# Reading a minibinder's interface with an NAD(P)H-binding protein

The binder covers a patch of loops and helices on an NAD(P)H-binding protein from Thalassotalea, where hydrophobic side chains lie among polar and charged ones. The sequence shown may be one domain of that protein.

Target: MKVLIFGASGLTGNSLVEQLLDHHAVSEIHLALRKPLNAIKQNDKLHTHIVNFNHHHQLTELIESHKVDVIYCALGTTIKKAGSQAAFKAIDVDLISAIGRAAIASNHCHSFCMISALGADASSSVFYNRCKGLTEQNIIEALQQTTGKNLVICRPSLLSGHRAEFRLGEHIANVISRILPFIYTGRLAKYKPIAVSTLASAMINATLAQPHSNDTTTESKLSIIENDALHRLGQAH

Starting design: RPLLEGLSLQPEPDPDDPDVTIYTLTLRLRRDSGVSPRRLRRLMRRIRRGMARLARRYPNTIIDVRFEV

Co-folded model of the target and the binder:
């Protein structure tokens, strides 16, 4: 299979690349980058593409020209890193929606997998949650006009990096619950931290373990995978 | 109705030091919570202080606390 990754410079995207390089079913890994990666090992499966993400026709051309089977979108930013809410929306809503629409419209791509967030809701009063929900909604709407497509939306909670102790997220939650105790009167399992490597594994298992079909009579599938299911899927063997 | 509507933690590599991970902890607050601005500032200060104390126990870790409405 041929895969295309957006966001390979991030921690989750890097973990996707590492795991897919070792995956027996993967013959080609294409990276859509704004800038060259500094520390990527040479590998015959690995193909890098420098793309101007402001030109959406380049996204469509990249997707179609390499006949990719699966697209992973690990793009995401924070409002701080983006510099403003408008800059955040330009990436997390506008760009990711354009990628998702192009993936769903592709004749060759059968699966699109993206990273959303716990609490994604297009009607939310919270800007971050509303943006994540709007992006989900935009791509789900594109899916409704199709057959034979698989859309996977991952909603992780607290992400842990490669080097963080799995307990850092638990300790963060404990500090917050001591100050804001009524947040944790219900189930705490939804805030269980997830390592970026576990999230990447769940994304791979949700896509590459699926039967491949170009049958136009098969209904398109939508999978929204919440944080607890991401843990189970990412550790499945 | 709780003051906190959402919580996220996002790790990023430090561009200047590959051994350091920067965690952006975002607390998303309900706009119509009824909590006074003075009490809200006190809660935010306590959370920042707690995170600063916690970060000292994790070498090569920066915790950047953000509050969003």
């Amino acid at each position: 299979m041929k895969v295309l990754i957006f966001g390979a410079s991030g921690l989750t995207g890097n973990s996707l690349v590492e795991q897919l390089l070792d995956h027996h079913a993967v013959s080609e890994i294409h990276l859509a980058l704004r800038k060259p990666l500094n520390a990527i090992k040479q590998n015959d499966k690995l193909h890098t593409h420098i793309v101007n993400f402001n030109h959406h026709h380049q996204l469509t051309e990249l997707i179609e020209s390499h006949k990719v089977d699966v697209i992973y979108c690990a793009l995401g930013t924070t409002i701080k890193k983006a510099g403003s809410q408008a800059a955040f929306k330009a990436i997390d809503v506008d760009l990711i929606s354009a990628i998702g629409r192009a993936a769903i419209a592709s004749n060759h791509c059968h699966s699109f997998c993206m990273i959303s967030a716990l609490g994604a809701d297009a009607s939310s009063s919270v800007f971050y949650n509303r943006c994540k929900g709007l992006t989900e909604q935009n791509i789900i709407e594109a899916l409704q006009q199709t057959t034979g497509k698989n859309l996977v939306i991952c909603r992780p909670s607290l992400l842990s990096g490669h080097r963080a102790e799995f307990r850092l997220g638990e300790h963060i939650a404990n500090v917050i619950s001591r100050i804001l105790p009524f947040i944790y009167t219900g189930r705490l399992a939804k805030y269980k931290p997830i390592a970026v490597s576990t999230l990447a594994s769940a994304m791979i298992n949700a896509t590459l373990a699926q039967p491949h079909s170009n049958d136009t009579t098969t209904e398109s599938k939508l999978s929204i995978i919440e944080n607890d299911a991401l843990h189970r899927l990412g550790q499945a063997h | 109705r709780p003051l906190l509507e959402g919580l996220s933690l996002q790790p990023e590599p430090d561009p200047d030091d590959p051994d350091v991970t920067i965690y952006t902890l975002t607390l998303r607050l309900r706009r119509d919570s009824g909590v006074s601005p003075r009490r809200l500032r006190r809660l935010m200060r306590r959370i920042r202080r707690g995170m600063a104390r916690l970060a000292r126990r994790y070498p090569n870790t920066i915790i950047d606390v953000r509050f969003e409405v």

This 69-residue minibinder has three strands and a helix. Each candidate alters the current lead, the best design so far, and all changes are to the binder. Every structure and outcome here comes from computation, not experiment.

## The binder's helix

What happens with L43->Q + I47->L, both in the helix?

Prediction: binding is essentially unchanged, and the starting design remains the current lead. Glutamine keeps the contact L43 had with target L180 and adds F182. Position 47 stays against target L180 but trades I179 for I176. Elsewhere, binder I63 reaches target I172 while binder L27 loses I176, so gains and losses may cancel.

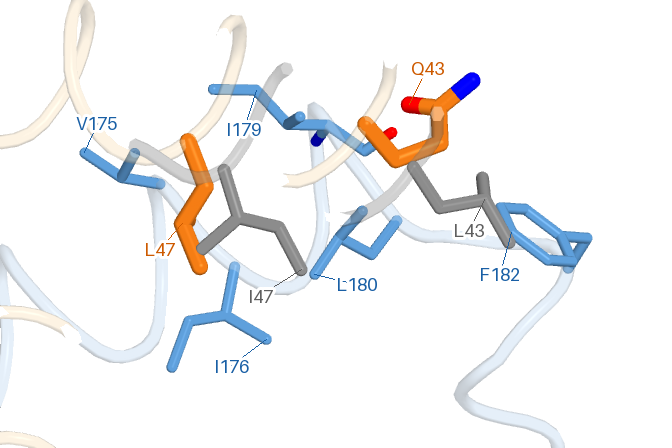
L43->Q + I47->L near target I176, I179, L180 and F182, with old side chains gray, new ones orange and target residues blue. Only one of the repeated predictions is pictured each time, with dashes for its possible hydrogen bonds; a bond that most other predictions lack is treated as absent in the text.

## The strands and the surface beside them

How does E5->K, a charge reversal in the first strand, fare?

Prediction: the modelled interface deteriorates sharply, and the binder cannot be placed reliably. E5 lies against target V126 and has no salt bridge to the target to lose, so its contacts do not explain the result.

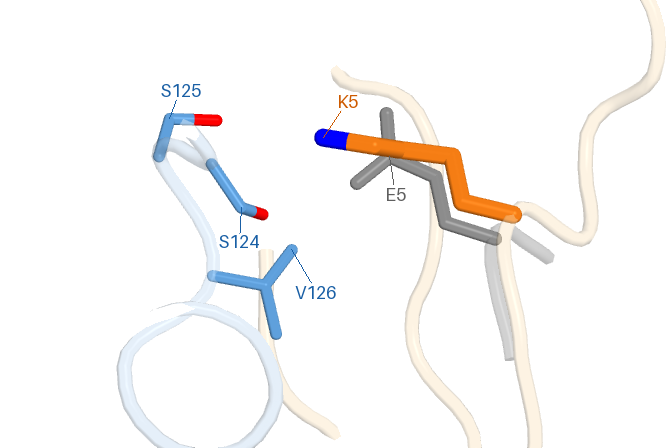
E5->K beside target S124, S125 and V126.

What about Y23->W in the second strand?

Prediction: binding is greatly reduced, with no dependable arrangement of the complex. The tyrosine rests against target S160 and L168 and hydrogen-bonds to the backbone of G161. Tryptophan's larger double ring may be too bulky for this space.

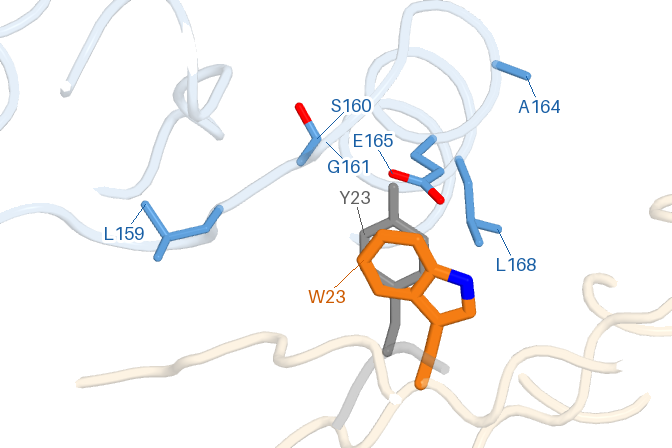
Y23->W near target S160, G161, E165 and L168.

And P13->W, in the first strand?

Prediction: this candidate is far inferior by the score, and its position on the target is uncertain. P13 touches target L11. Tryptophan offers more hydrophobic surface, but it probably needs more room, and it gives up proline's restraint on the backbone.

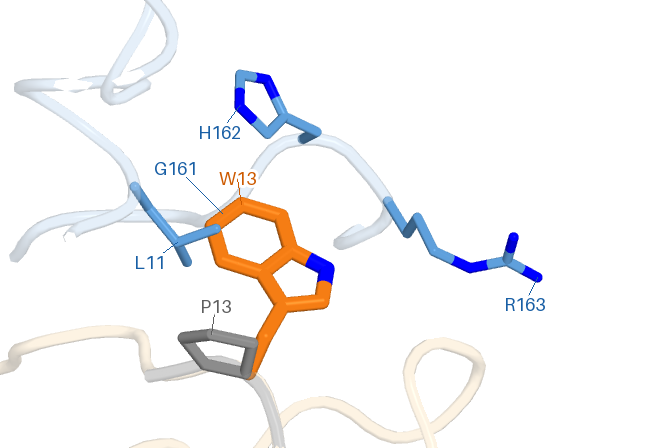
P13->W, overlaid on the lead's pose, near target L11, G161 and H162.

What does T24->V do in the second strand?

Prediction: the modelled interface deteriorates severely, leaving no trustworthy pose. T24 sits against target T78. Valine has nearly the same shape, with a methyl in place of the hydroxyl. Polarity may matter here, although T24 shows no hydrogen bond to the target that would support this.

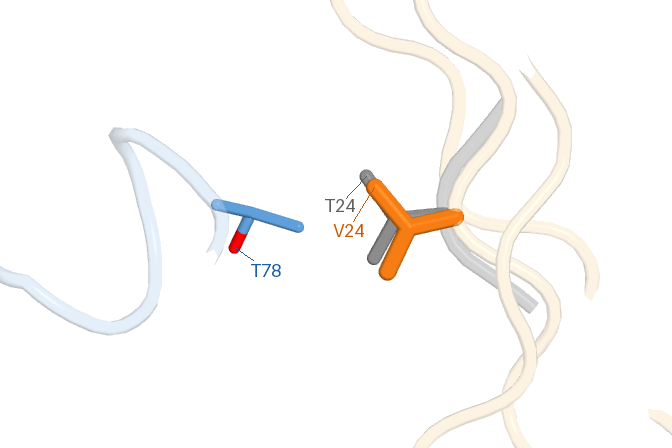
T24->V, overlaid on the lead's pose, beside target T78.

Where does L7->K + E12->D, both in the first strand, take us?

Prediction: binding is much reduced, and no convincing complex forms. L7 nestles among target L158, I176 and Y191, hydrophobic surroundings that would be costly for a charge. E12 makes a salt bridge with target K81, which the shorter aspartate might struggle to reach. Either change could be responsible.

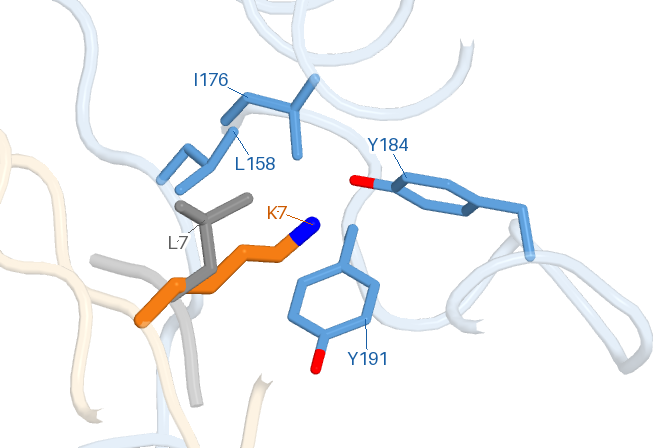
L7->K, overlaid on the lead's pose, among target L158, I176, Y184 and Y191.

How about P11->D + L43->A, in the first strand and the helix?

Prediction: the candidate is inferior by the score. P11 contacts target L11, L159 and G161, whereas aspartate keeps only G161. Alanine loses target L180 and merely grazes I179 and I183. The binder's N-terminal end gains contacts with target Y184 and Y191, but binder L7 leaves target L158 and I176, and binder L9 loses its backbone hydrogen bond to target L159. The first strand appears to loosen, though neither change can be singled out.

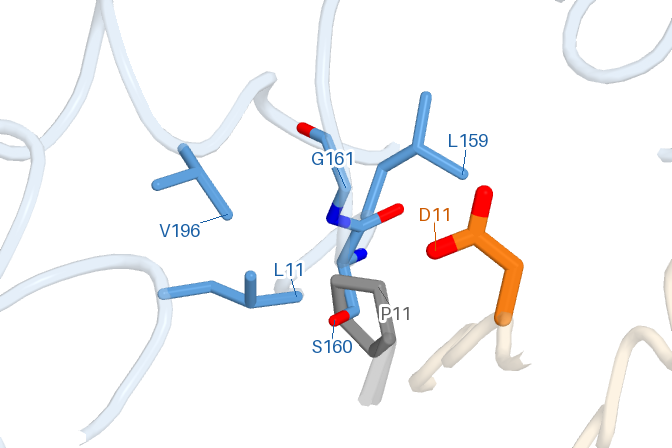
P11->D near target L11, L159, S160 and G161.

What follows from L9->F + L27->Q, on the first and second strands?

Prediction: the modelled interface deteriorates badly, and the binder's placement is unresolved. L9 meets target L158 and I172 while its backbone bonds to L159, and binder L27 touches target I176. A rigid ring could push the paired backbones apart, and glutamine puts a polar group against a hydrophobic surface. Their effects cannot be separated.

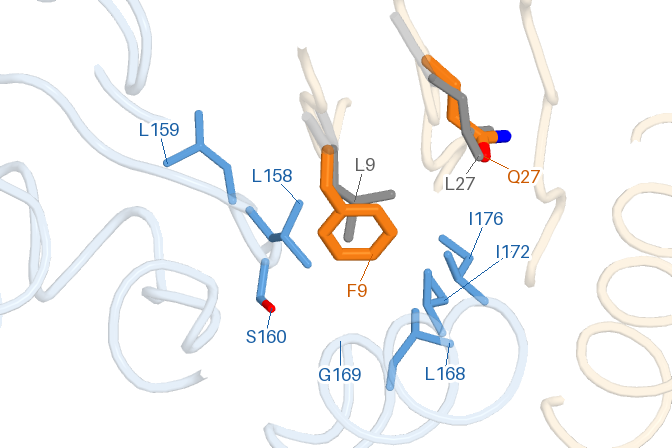
L9->F + L27->Q, overlaid on the lead's pose, near target L158, L159, I172 and I176.

What of P11->A + D64->R, on the first and third strands?

Prediction: binding is heavily reduced, with no reliable model of the complex. Alanine offers less surface than proline to target L11, L159 and G161. D64 forms a salt bridge with target K80, so arginine would replace attraction with repulsion. Both are plausible causes.

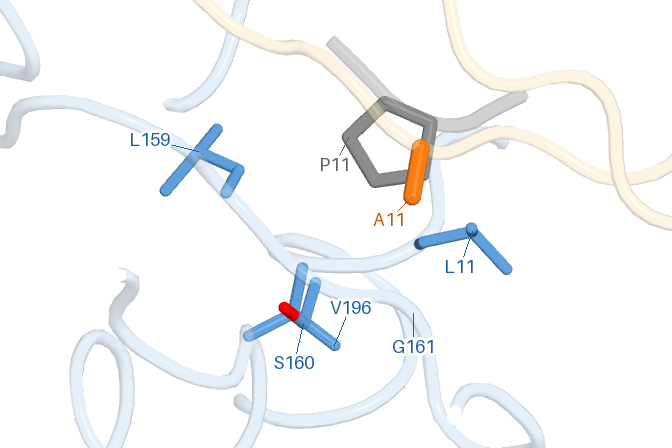
P11->A, overlaid on the lead's pose, near target L11, L159 and G161.

What happens with E5->K + R66->E, reversing charges on the first and third strands?

Prediction: the modelled interface improves, and this candidate becomes the current lead. K5 touches target V126, just as the glutamate did. R66 lay against target K80, positive beside positive, and E66 keeps that contact while adding a salt bridge. Since E5->K alone did so poorly, the new ion pair is the likelier source of the gain. R66->E is never tried alone, however, and the changes may work together, as they preserve the binder's net charge. Both carry forward.

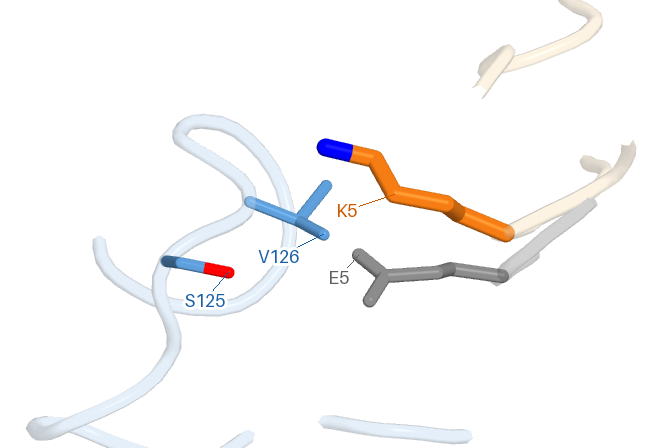
E5->K beside target S125 and V126.

How does Y23->M fare in the second strand?

Prediction: the candidate is superior by the score and takes over as the current lead. In the previous lead, Y23 touches target S160, E165 and L168 and hydrogen-bonds to E165 and the G161 backbone. Methionine keeps only S160, but binder L9 now also rests against target L159, and binder T61 reaches target L168. A slimmer, flexible side chain may let its neighbours settle closer, which also fits the result with tryptophan. Here, losing hydrogen bonds is compatible with better predicted binding.

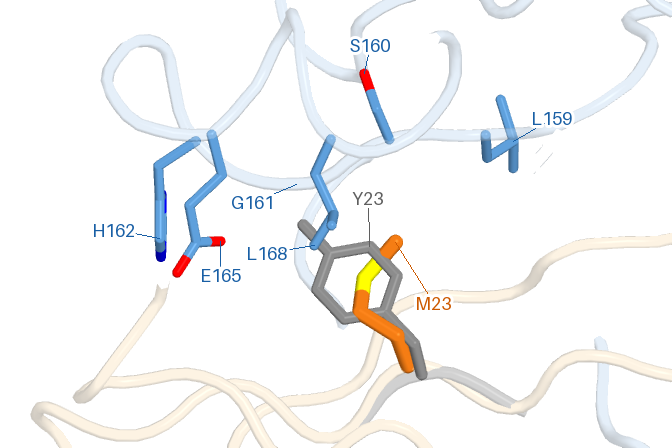
Y23->M near target L159, S160, G161, E165 and L168.

## The helix and its neighbouring strands

What does the helix pair L43->Q + I47->L do in this lead?

Prediction: the modelled interface deteriorates markedly. As before, Q43 keeps target L180 and adds F182, while position 47 exchanges target I179 for I176. These local contacts cannot explain why a pair once neutral is now costly. The compensating contact from binder I63 is not gained this time, and the lesson is that a change's effect depends on the rest of the design.

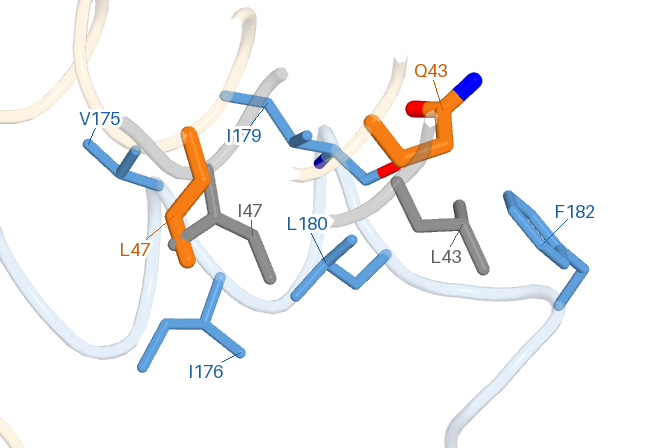
L43->Q + I47->L near target I176, I179, L180 and F182.

And M23->Y + I47->L, in the second strand and the helix?

Prediction: binding is strongly reduced. Tyrosine recovers target L168 and its hydrogen bonds to G161 and E165, but the contacts of binder L9 with target L159 and binder T61 with target L168 disappear. This mirrors the earlier substitution and supports the crowding idea. L47 also trades target L180 for I176 and may share the blame. New contacts from binder L4 and R39, to target Y184 and F182 respectively, do not compensate.

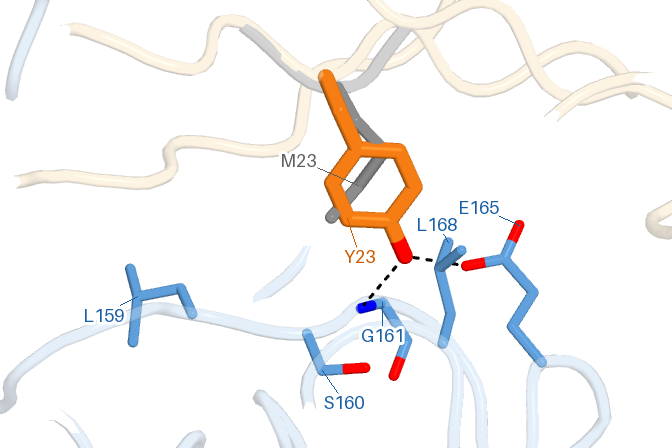
M23->Y near target S160, G161, E165 and L168.

What comes of L7->I + L43->Q, in the first strand and the helix?

Prediction: this candidate is inferior by the score. Isoleucine retains target L158 and Y191 but touches L188 instead of I176, perhaps because it branches closer to the backbone. Glutamine still meets target L180, though with a polar tip less suited to that partner. Either could account for the decline.

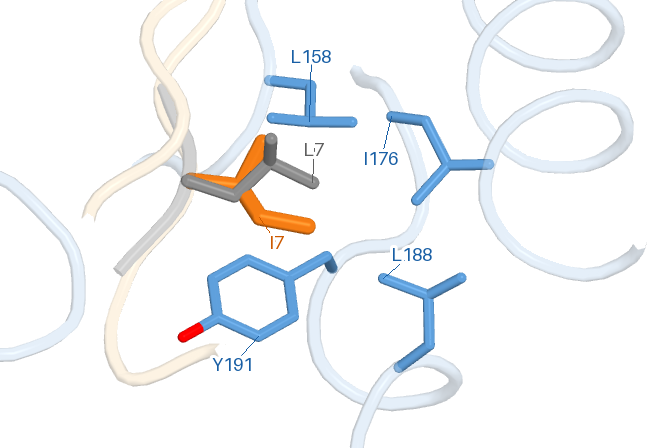
L7->I among target L158, I176, L188 and Y191.

What does I47->L do by itself in the helix?

Prediction: binding is reduced. I47 spans target I179 and L180, while leucine keeps I179 and swaps L180 for I176. Binder L4 gains target Y184 and binder Q10 hydrogen-bonds to target Y128, without making up the difference. Because the two side chains are isomers, shape is the likely issue in this lead, although the starting design tolerated leucine alongside Q43.

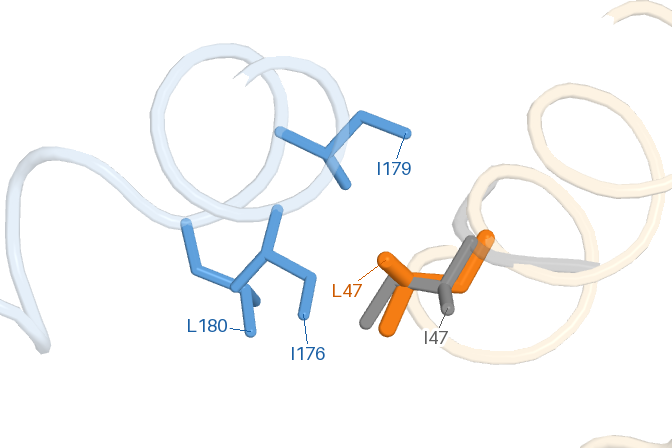
I47->L beside target I176, I179 and L180.

How does P11->F fare in the first strand?

Prediction: the modelled interface deteriorates steeply, and no pose is credible. In the current lead, P11 fits against target L11, L159, S160 and G161. Phenylalanine may be too large. Aspartate and alanine also appeared in inferior candidates, though with other changes, so proline's compact ring and fixed backbone may both matter.

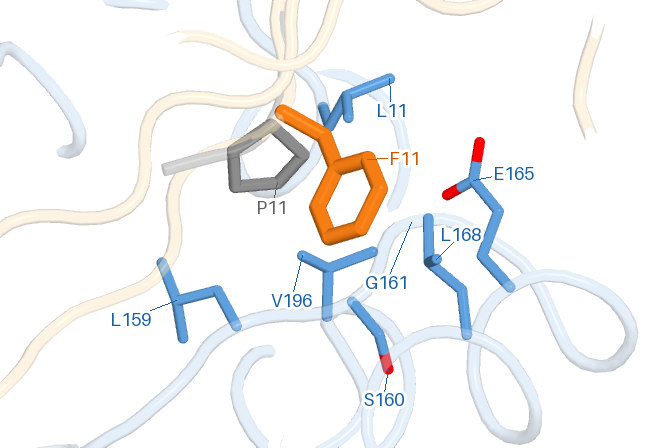
P11->F, overlaid on the lead's pose, near target L11, L159, S160 and G161.

What about I47->L + L54->V, both in the helix?

Prediction: the candidate is far inferior by the score. L54 reaches target L168, H171 and I172, but the shorter valine retains only H171, and L47 holds only target I179. Binder T24 also loses target T78, and new contacts from binder L4, M23 and L43 do not offset the losses. The drop exceeds that for I47->L alone, suggesting that valine adds a cost through its shorter reach and poorer helix propensity.

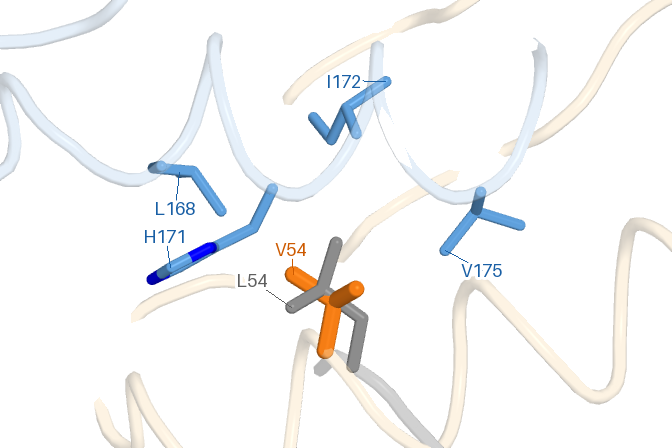
L54->V beside target L168, H171, I172 and V175.

## What this target asks of a binder

The best design overall carries E5->K + Y23->M + R66->E. Its predicted binding is greatly improved over the start, and its interface is modelled with confidence.

Final design: RPLLKGLSLQPEPDPDDPDVTIMTLTLRLRRDSGVSPRRLRRLMRRIRRGMARLARRYPNTIIDVEFEV

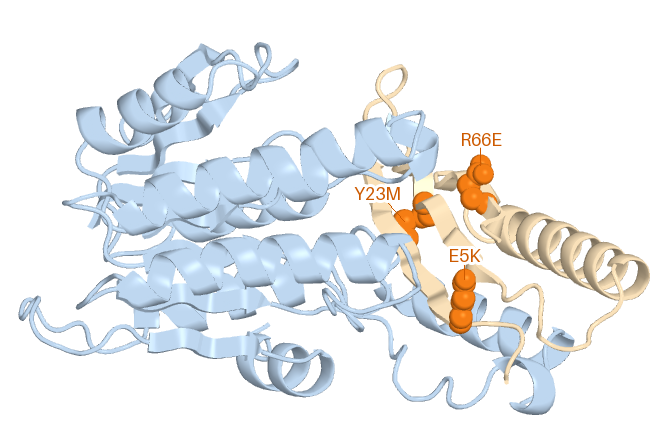
The whole final complex, with the target pale blue, the binder pale orange and side chains that differ from the start as orange spheres.

The predictions favor a first strand lying close along target L158 to G161, with leucines at binder positions 7 and 9, a backbone hydrogen bond from position 9 to target L159, and prolines at 11 and 13. On the second strand, they favor flexible methionine at 23 and threonine at 24. Binder L25, L43, I47, M51 and L54 supply hydrophobic cover for the target's stretch from L168 to L180.

They also favor acidic side chains facing the target's lysines: binder E12 toward K81, and binder D64 and E66 toward K80. Lysine at binder position 5 is supported only together with E66.

The predictions argue against bulky rings at binder positions 11, 13 and 23, and against assuming that near-matches such as T24->V or I47->L are harmless. More tentatively, since the evidence comes from paired changes, they discourage burying a charge at 7, shortening the side chain at 54, or facing target K80 with another positive charge.